# Fitting a nanobody to an ADP-ribosyl hydrolase target

The target is a Pseudomonadota protein annotated as ADP-ribosyl-(dinitrogen reductase) hydrolase, possibly just one domain of it. The binder is a 113-residue nanobody, numbered sequentially rather than by an antibody scheme.

Target sequence: MKNLITSQSVLDHIWEKHQLRRVDVEECFLNHFESKYIEDDRTKNKTNPPTYWFISENHQSVRLKVACVFKDGHVYLKTAYPPNEVELSIYNNSK

Starting design: QVQLQESGGGLVQPGGSLRLSCAASGTLSTDSAVGWYRQAPGKERELVASILPADAILYAESVEGRFTISRDNVKNTLYLQMNSLKPEDTAMYYCRDGSDRSWGQGTQVTVSS

Structure prediction before any mutation:
Amino acid sequence: MKNLITSQSVLDHIWEKHQLRRVDVEECFLNHFESKYIEDDRTKNKTNPPTYWFISENHQSVRLKVACVFKDGHVYLKTAYPPNEVELSIYNNSK
Amino acid sequence: QVQLQESGGGLVQPGGSLRLSCAASGTLSTDSAVGWYRQAPGKERELVASILPADAILYAESVEGRFTISRDNVKNTLYLQMNSLKPEDTAMYYCRDGSDRSWGQGTQVTVSS
Repeated sequence: MKNLITSQSVLDHIWEKHQLRRVDVEECFLNHFESKYIEDDRTKNKTNPPTYWFISENHQSVRLKVACVFKDGHVYLKTAYPPNEVELSIYNNSK
Repeated sequence: QVQLQESGGGLVQPGGSLRLSCAASGTLSTDSAVGWYRQAPGKERELVASILPADAILYAESVEGRFTISRDNVKNTLYLQMNSLKPEDTAMYYCRDGSDRSWGQGTQVTVSS
């Protein structure tokens, strides 16, 4: 999945905090059949290009939130972690 | 709700090429993903290729470099150009817009000597 860009600092962060690896993120994209993306437009978190997030599962059915930026035909990973109940509710209730 | 119809499958020899088409009844999504999926007999359905927002493109590792996904927004059609076909590419192929939770009939691709 060469168009998925994961910096070493992002990979180190998701490993240290959540014991997640690049393969967990790749599996979340592969399993994201709904293909729904939520823009993070909160003022303090607003980015340019915008940050988007979704909820999916790895191949071991672990539920994960993935945050990324889309730029120049590539996907840049920002973070990944297990969602809390508020995030799950927002995702499930979005169009 | 967008309706999708797959076509272009067939029987081809190893090393051959096919182009799949997915005609949409309306506008294909640009702020969610559109993509191609496949299911071989006795296997789970898997992603083949996806166009994400901002025209980001992801491929499954098994097809990367051989397959090309594209879209025509005037015709509301999604394409999959399949080159250097292998017997393991034999499957039913489905297209999907991210807002559609149902699967259609698909189009059969068979790669055999």

Every structure and binding effect here is a computed prediction, not an experimental finding.

The starting design lays its CDR2 loop across target Phe29, Tyr37, Phe70 and Val75, reaching the target's N-terminus. In CDR1, Ala33 forms a backbone hydrogen bond with target Ser35. CDR3 meets target Phe33 and Glu34, while framework residues touch target Lys2, Leu30 and Phe33. Each mutant is built from the running best and compared with it.

## CDR2 and its partners in CDR3

Problem: Binder Asp55 grazes target Gly73, and Leu58 nestles against target Met1, Asn3, Phe29 and Val75. True or false: with D55Q and L58I, predicted binding falls below the running best.

Solution: True, it is predicted to bind less well. Gln55 still only grazes Gly73, Ile58 loses Asn3 and Val75, and binder Glu64 loses its hydrogen bond to target Lys2. Isoleucine's early branch may fit poorly, though the replacements cannot be separated.

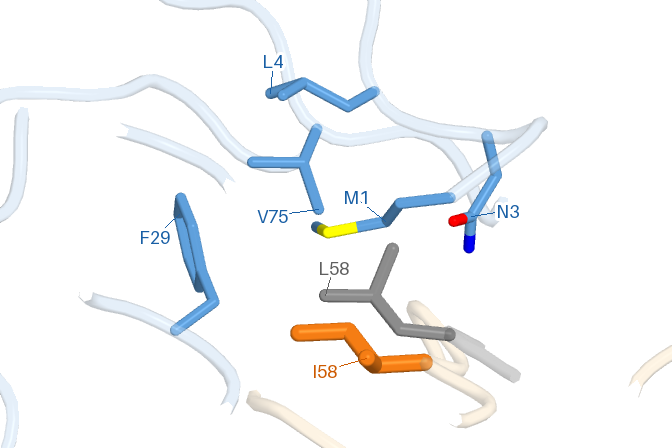
L58I near target Met1, Asn3, Phe29 and Val75, with the old side chain gray, the new one orange and target residues blue. Throughout, dashed lines are the polar contacts of just the one model drawn; a bond that most other predictions lack is treated as absent in the text.

Problem: Leu58 occupies that largely nonpolar patch, and binder Arg101 forms a salt bridge with target Glu34. Is weaker binding expected from L58K with R101Y?

Solution: Yes, much weaker binding is predicted. No reliable bound arrangement emerges. Burying lysine's charge is a plausible cause.

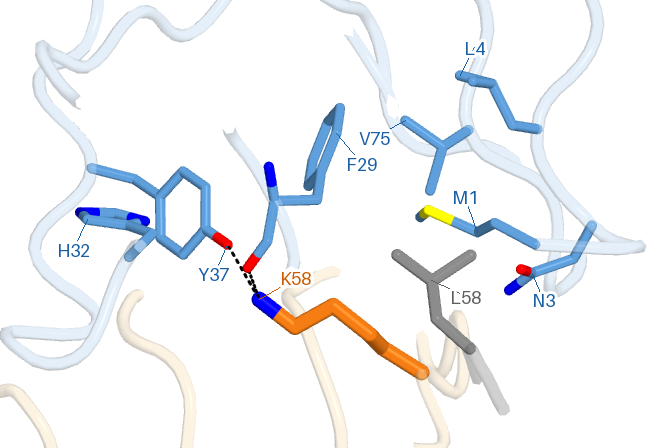
L58K near target Met1, Phe29 and Val75.

Problem: Binder Leu52 rests against target Tyr37 and Phe70. What happens to predicted binding with L52I?

Solution: It likely drops sharply. Ile52 touches the same rings, so the contacts don't explain the loss. The site may demand leucine's exact shape.

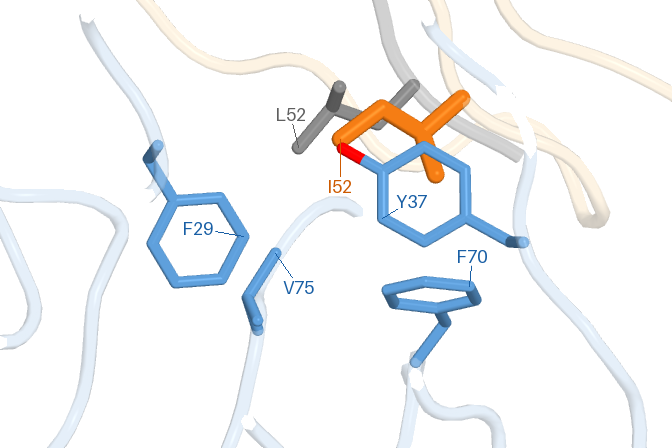
L52I beside target Tyr37 and Phe70.

Problem: Binder Ala56 lies against target Phe70, Gly73 and His74, near Leu58's patch. What's the likely effect of A56V with L58E?

Solution: Likely a large loss in predicted binding, with no dependable pose. Valine may crowd a tight spot, and glutamate brings charge to a greasy one.

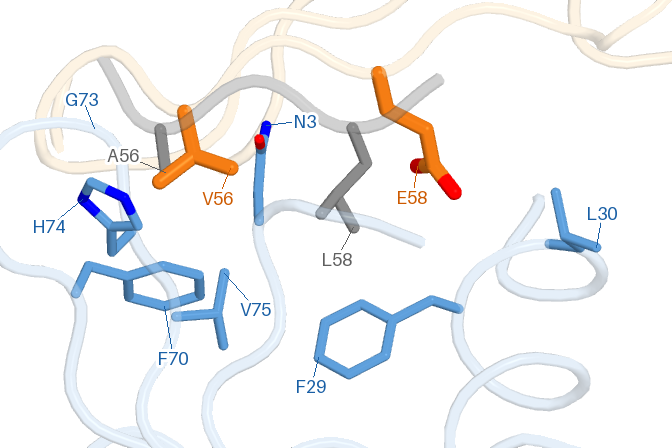
A56V and L58E near target Phe29, Phe70, Gly73 and Val75.

Problem: Leu58 reaches target Asn3 and Val75, while binder Ser99 has no lasting contact. Imagine changing only L58M and S99K. How would predicted affinity compare?

Solution: Predicted affinity is lower. Met58 keeps only target Met1 and Phe29. Binder Ala54 gains a backbone hydrogen bond to target Gly73, but those to target Ser35 and Lys2 disappear. Lys99 finds no partner. Being hydrophobic is apparently not enough at position 58.

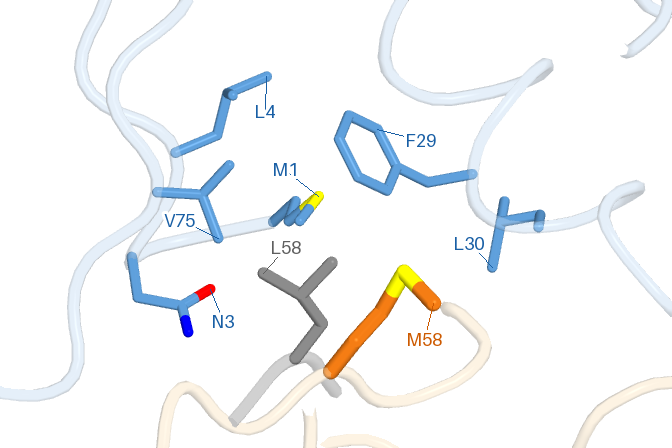
L58M near target Met1, Asn3, Phe29 and Val75.

Problem: Leu52 meets target Tyr37 and Phe70, while binder Arg96 leans on target Phe33 and hydrogen-bonds to its backbone. Would L52A with R96H be preferred over the running best?

Solution: No, the running best is predicted to bind far better. Ala52 no longer reaches Tyr37, and His96 keeps the hydrogen bond without the packing. Both shorter side chains probably leave gaps.

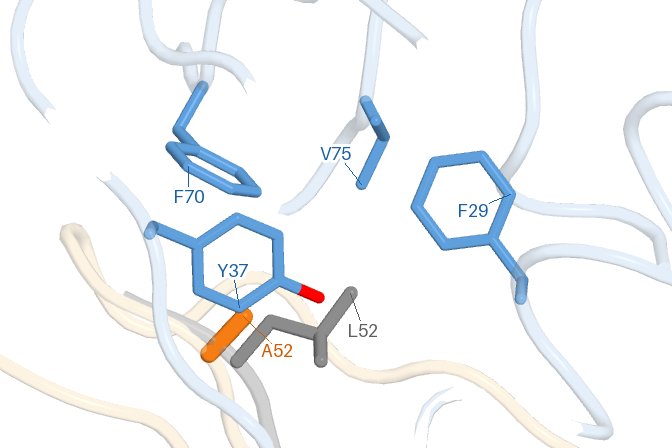
L52A beside target Tyr37 and Phe70.

## The loops around the target's Phe33 to Tyr37 stretch

Problem: Binder Ser32 skims target Ser35, Lys36 and Tyr37, and Arg101 pairs with target Glu34. True or false: with S32H and R101G, predicted binding falls below the running best.

Solution: False, it is predicted to bind better, and this mutant becomes the running best. His32 settles against Lys36, while Gly101 gives up the salt bridge. The ring's extra surface may help, though neither replacement is tested alone.

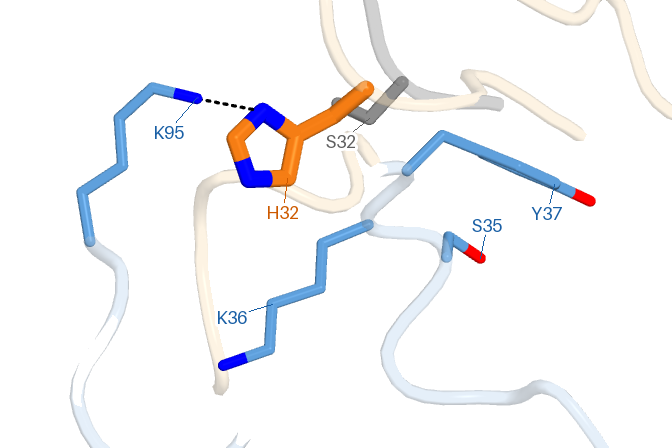
S32H near target Ser35, Lys36 and Tyr37.

Problem: Binder Pro53 now sits among target Tyr37, Tyr52 and Phe70, and Arg96 bonds to target Phe33's backbone. Is weaker binding expected from P53S with R96S?

Solution: Yes, far weaker binding is expected. Ser53 keeps only Phe70, Ser96 loses the hydrogen bond, and binder Ile57 loses its backbone bond to target Gly73. New framework contacts don't compensate. Proline probably both fills the aromatic niche and stiffens the loop.

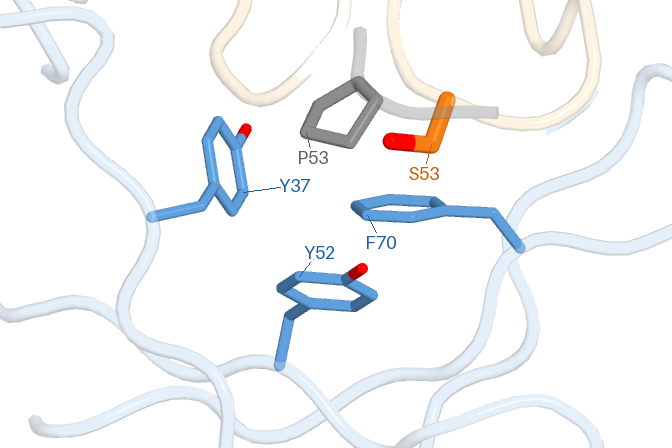
P53S among target Tyr37, Tyr52 and Phe70.

Problem: Leu52 touches target Tyr37 and Phe70, and Ala56 touches target Phe70 and Gly73. What happens to predicted binding with L52F and A56D?

Solution: It likely falls steeply, and the binder cannot be placed reliably. Added bulk, a buried charge or both could be responsible.

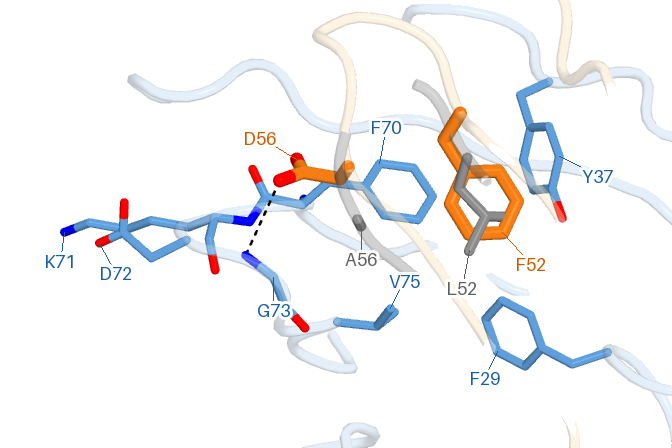
L52F and A56D near target Tyr37, Phe70 and Gly73.

Problem: Binder Ala33 lies against target Ser35 and Tyr37, bonding to Ser35's backbone, while Gly98 brushes target Glu34 and Ser35. What's the likely effect of A33L with G98P?

Solution: Likely a large loss in predicted binding. Both new residues touch Ser35, but the backbone bond disappears, CDR2 loses contacts, and binder Glu61 approaches the like-charged target Glu26. The extra bulk may push the binder out of register.

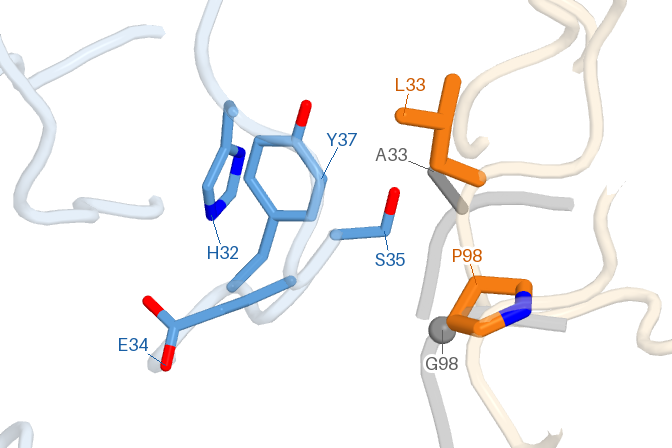
A33L and G98P near target Glu34, Ser35 and Tyr37.

## CDR2 from Phe70 to the target's N-terminus

Problem: Pro53 occupies its aromatic niche, and Leu58 its patch by target Phe29. Imagine changing only P53R and L58G. How would predicted affinity compare?

Solution: Predicted affinity is much lower, with no trustworthy pose. Arginine is probably too long for the niche, and glycine would leave the patch empty.

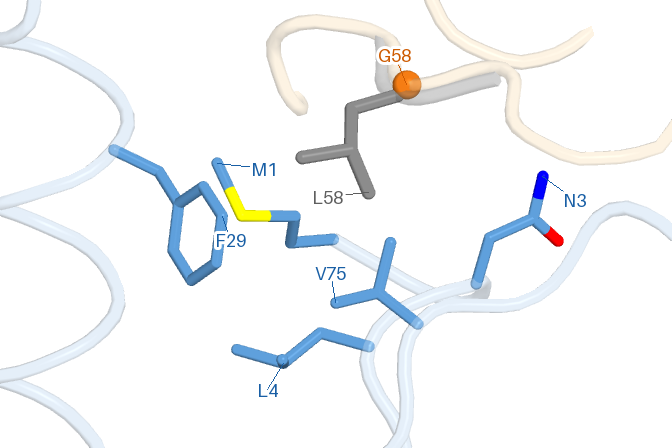
L58G, laid onto the earlier design's pose, near target Met1, Phe29 and Val75.

Problem: Binder Tyr59 makes only glancing contact with target Met1. Would Y59I be preferred over the running best?

Solution: No, the running best is predicted to bind better. Ile59 has no steady contact, and neighboring Leu58 loses target Asn3. Tyrosine may help hold Leu58 in place.

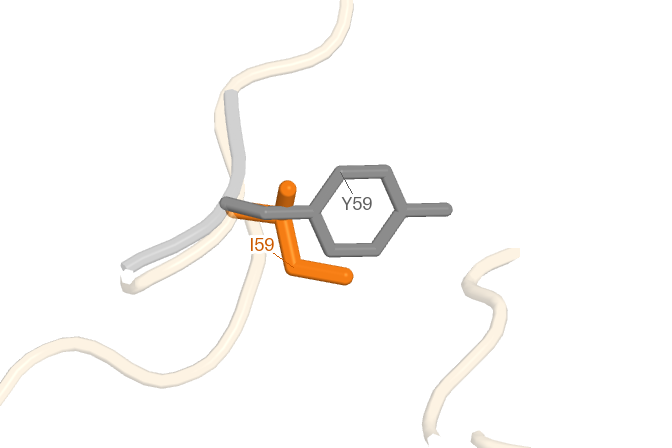
Y59I, with no target residue close enough to draw.

Problem: Ala56 tucks against target Phe70 and Gly73. True or false: with A56Q alone, predicted binding falls below the running best.

Solution: True, and by a wide margin, with no convincing complex modelled. As the valine and aspartate mutants also suggest, there seems to be little room beyond a methyl group.

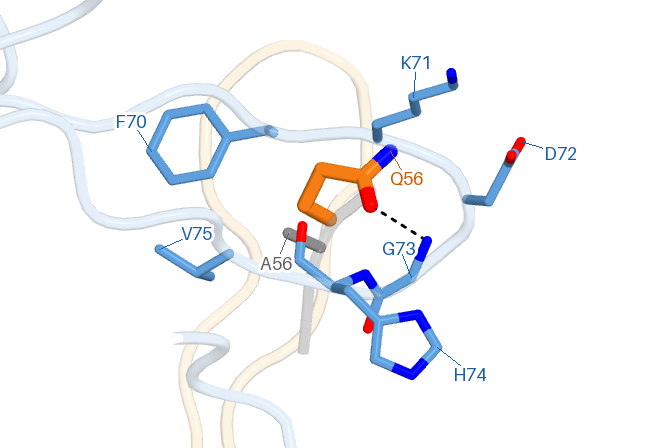
A56Q near target Phe70, Gly73 and His74.

Problem: Ala33 hugs target Ser35 and Tyr37, and Leu58 spans target Met1, Asn3, Phe29 and Val75. Is weaker binding expected from A33Y with L58W?

Solution: Yes, much weaker binding is predicted, and the pose becomes uncertain. Either large ring could overfill its site.

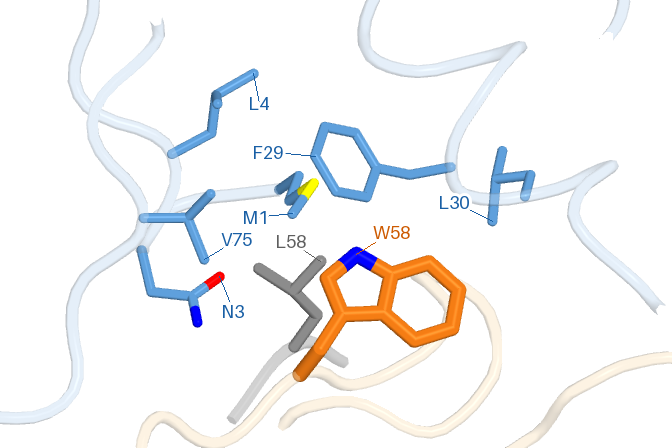
L58W near target Met1, Phe29 and Val75.

## Around the target's Tyr37, Phe70 and Lys95

Problem: Binder Asp31 lightly touches target Tyr37, and Ala54 now only skims target Phe70. What happens to predicted binding with D31S and A54L?

Solution: It likely goes up, and both replacements join the running best. Leu54 rests against Phe70, Ser31 has no steady partner, and Ala56 loses target Gly73. Covering the aromatic ring may help, but so might removing aspartate's charge.

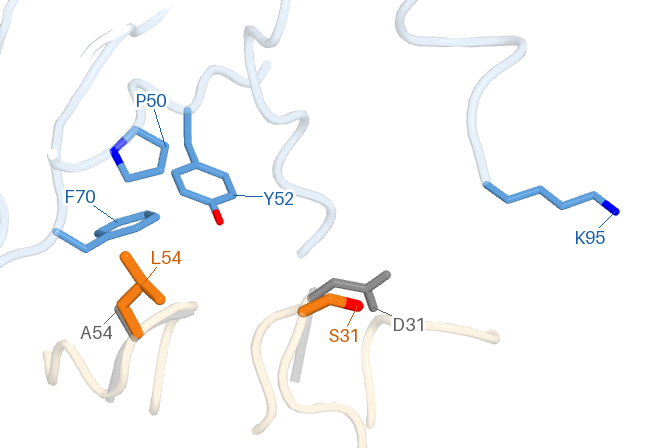
D31S and A54L near target Tyr52, Phe70 and Lys95.

Problem: Ser31 is free of the target, and Leu54 covers target Phe70. What's the likely effect of S31R with L54G?

Solution: Likely no real change in predicted binding, so the running best stays. Gly54 nearly leaves Phe70, and binder Glu64 loses target Met1. However, Arg31 hydrogen-bonds to target Lys95's backbone, binder His32 to target Tyr37's, and binder Tyr37 to target His32's. Gains and losses may cancel.

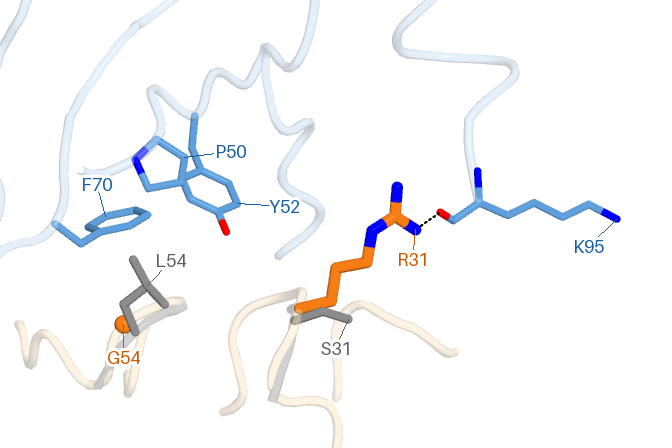
S31R and L54G near target Tyr52, Phe70 and Lys95.

Problem: Ser99 in CDR3 still has no lasting target contact. Imagine changing only S99G. How would predicted affinity compare?

Solution: Predicted affinity is higher, and the replacement is kept. Gly99 makes no steady contact either, but binder His32 now leans on target Tyr37 and bonds to its backbone, while binder Tyr37 bonds to target His32's backbone. Glycine's flexibility may let the loops settle.

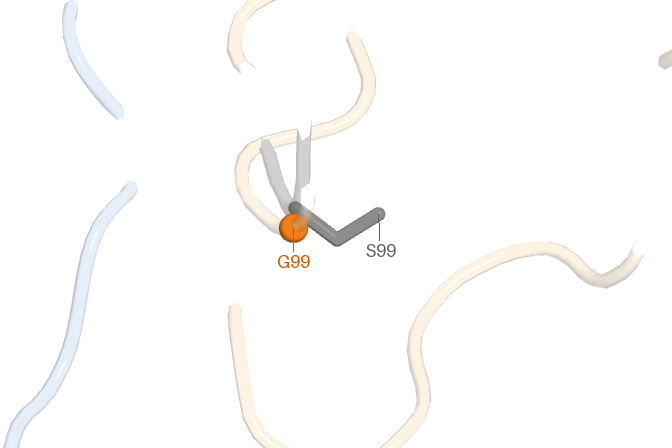
S99G, with no target residue close enough to draw.

Problem: Binder His32 touches target Lys36 and Tyr37 and bonds to the backbones of target Tyr37 and Lys95. Leu52 meets target Tyr37 and Phe70. Would H32W with L52Y be preferred over the running best?

Solution: No, the running best is predicted to bind far better. Trp32 touches target Ser35, Lys36 and Lys95 but loses the hydrogen bonds. Tyr52 adds target Phe29, yet binder Pro53, Leu54 and Leu58 all shed contacts. The larger rings probably displace their neighbors.

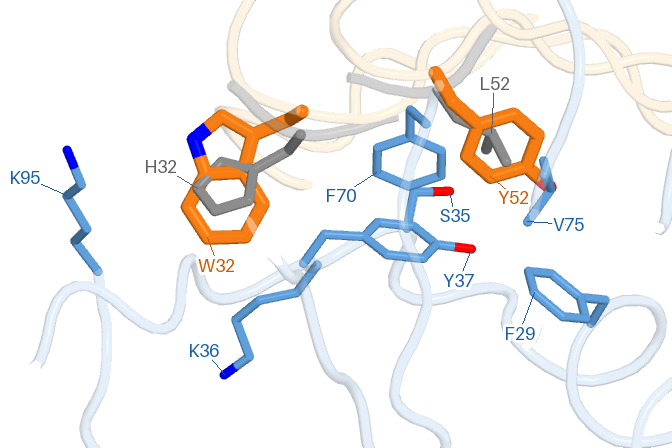
H32W and L52Y near target Phe29, Lys36, Tyr37, Phe70 and Lys95.

## What this target wants

The overall best carries D31S, S32H, A54L, S99G and R101G. It has a confidently modelled interface and is predicted to bind far better than the start.

Final design: QVQLQESGGGLVQPGGSLRLSCAASGTLSTSHAVGWYRQAPGKERELVASILPLDAILYAESVEGRFTISRDNVKNTLYLQMNSLKPEDTAMYYCRDGGDGSWGQGTQVTVSS

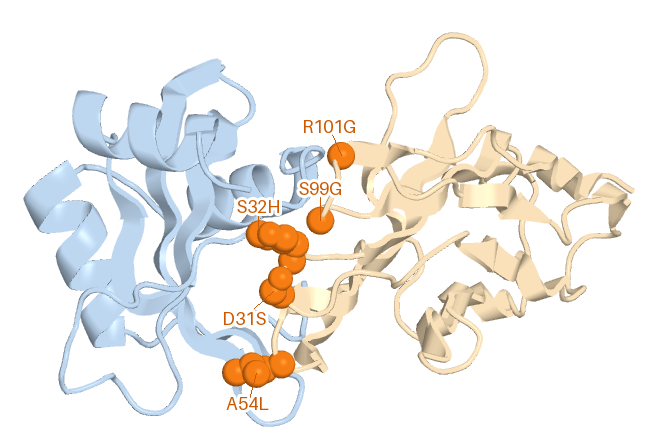
The final complex, with the target pale blue, the binder pale orange and side chains that differ from the start as orange spheres.

The predictions favor a closely fitted, nonpolar CDR2: Leu52 and Pro53 against target Tyr37 and Phe70, small Ala56 beside Phe70, and Leu58 against target Met1, Asn3, Phe29 and Val75, backed by binder Tyr59. Leucine suits position 54, though glycine is tolerated there alongside Arg31.

Along the target's Phe33 to Tyr37 stretch, they favor a small binder Ala33 that permits backbone pairing, His32 for both packing and hydrogen bonding, and long Arg96 reaching the target backbone. Glycine is favored at 99, and the Arg101 salt bridge appears dispensable.

They disfavor extra bulk at binder positions 33, 52 and 56, charge at 53, 56 and 58, and even similar-sized substitutes for Leu52 or Leu58. Much of this rests on paired replacements, with only L52I, A56Q, Y59I and S99G tested alone.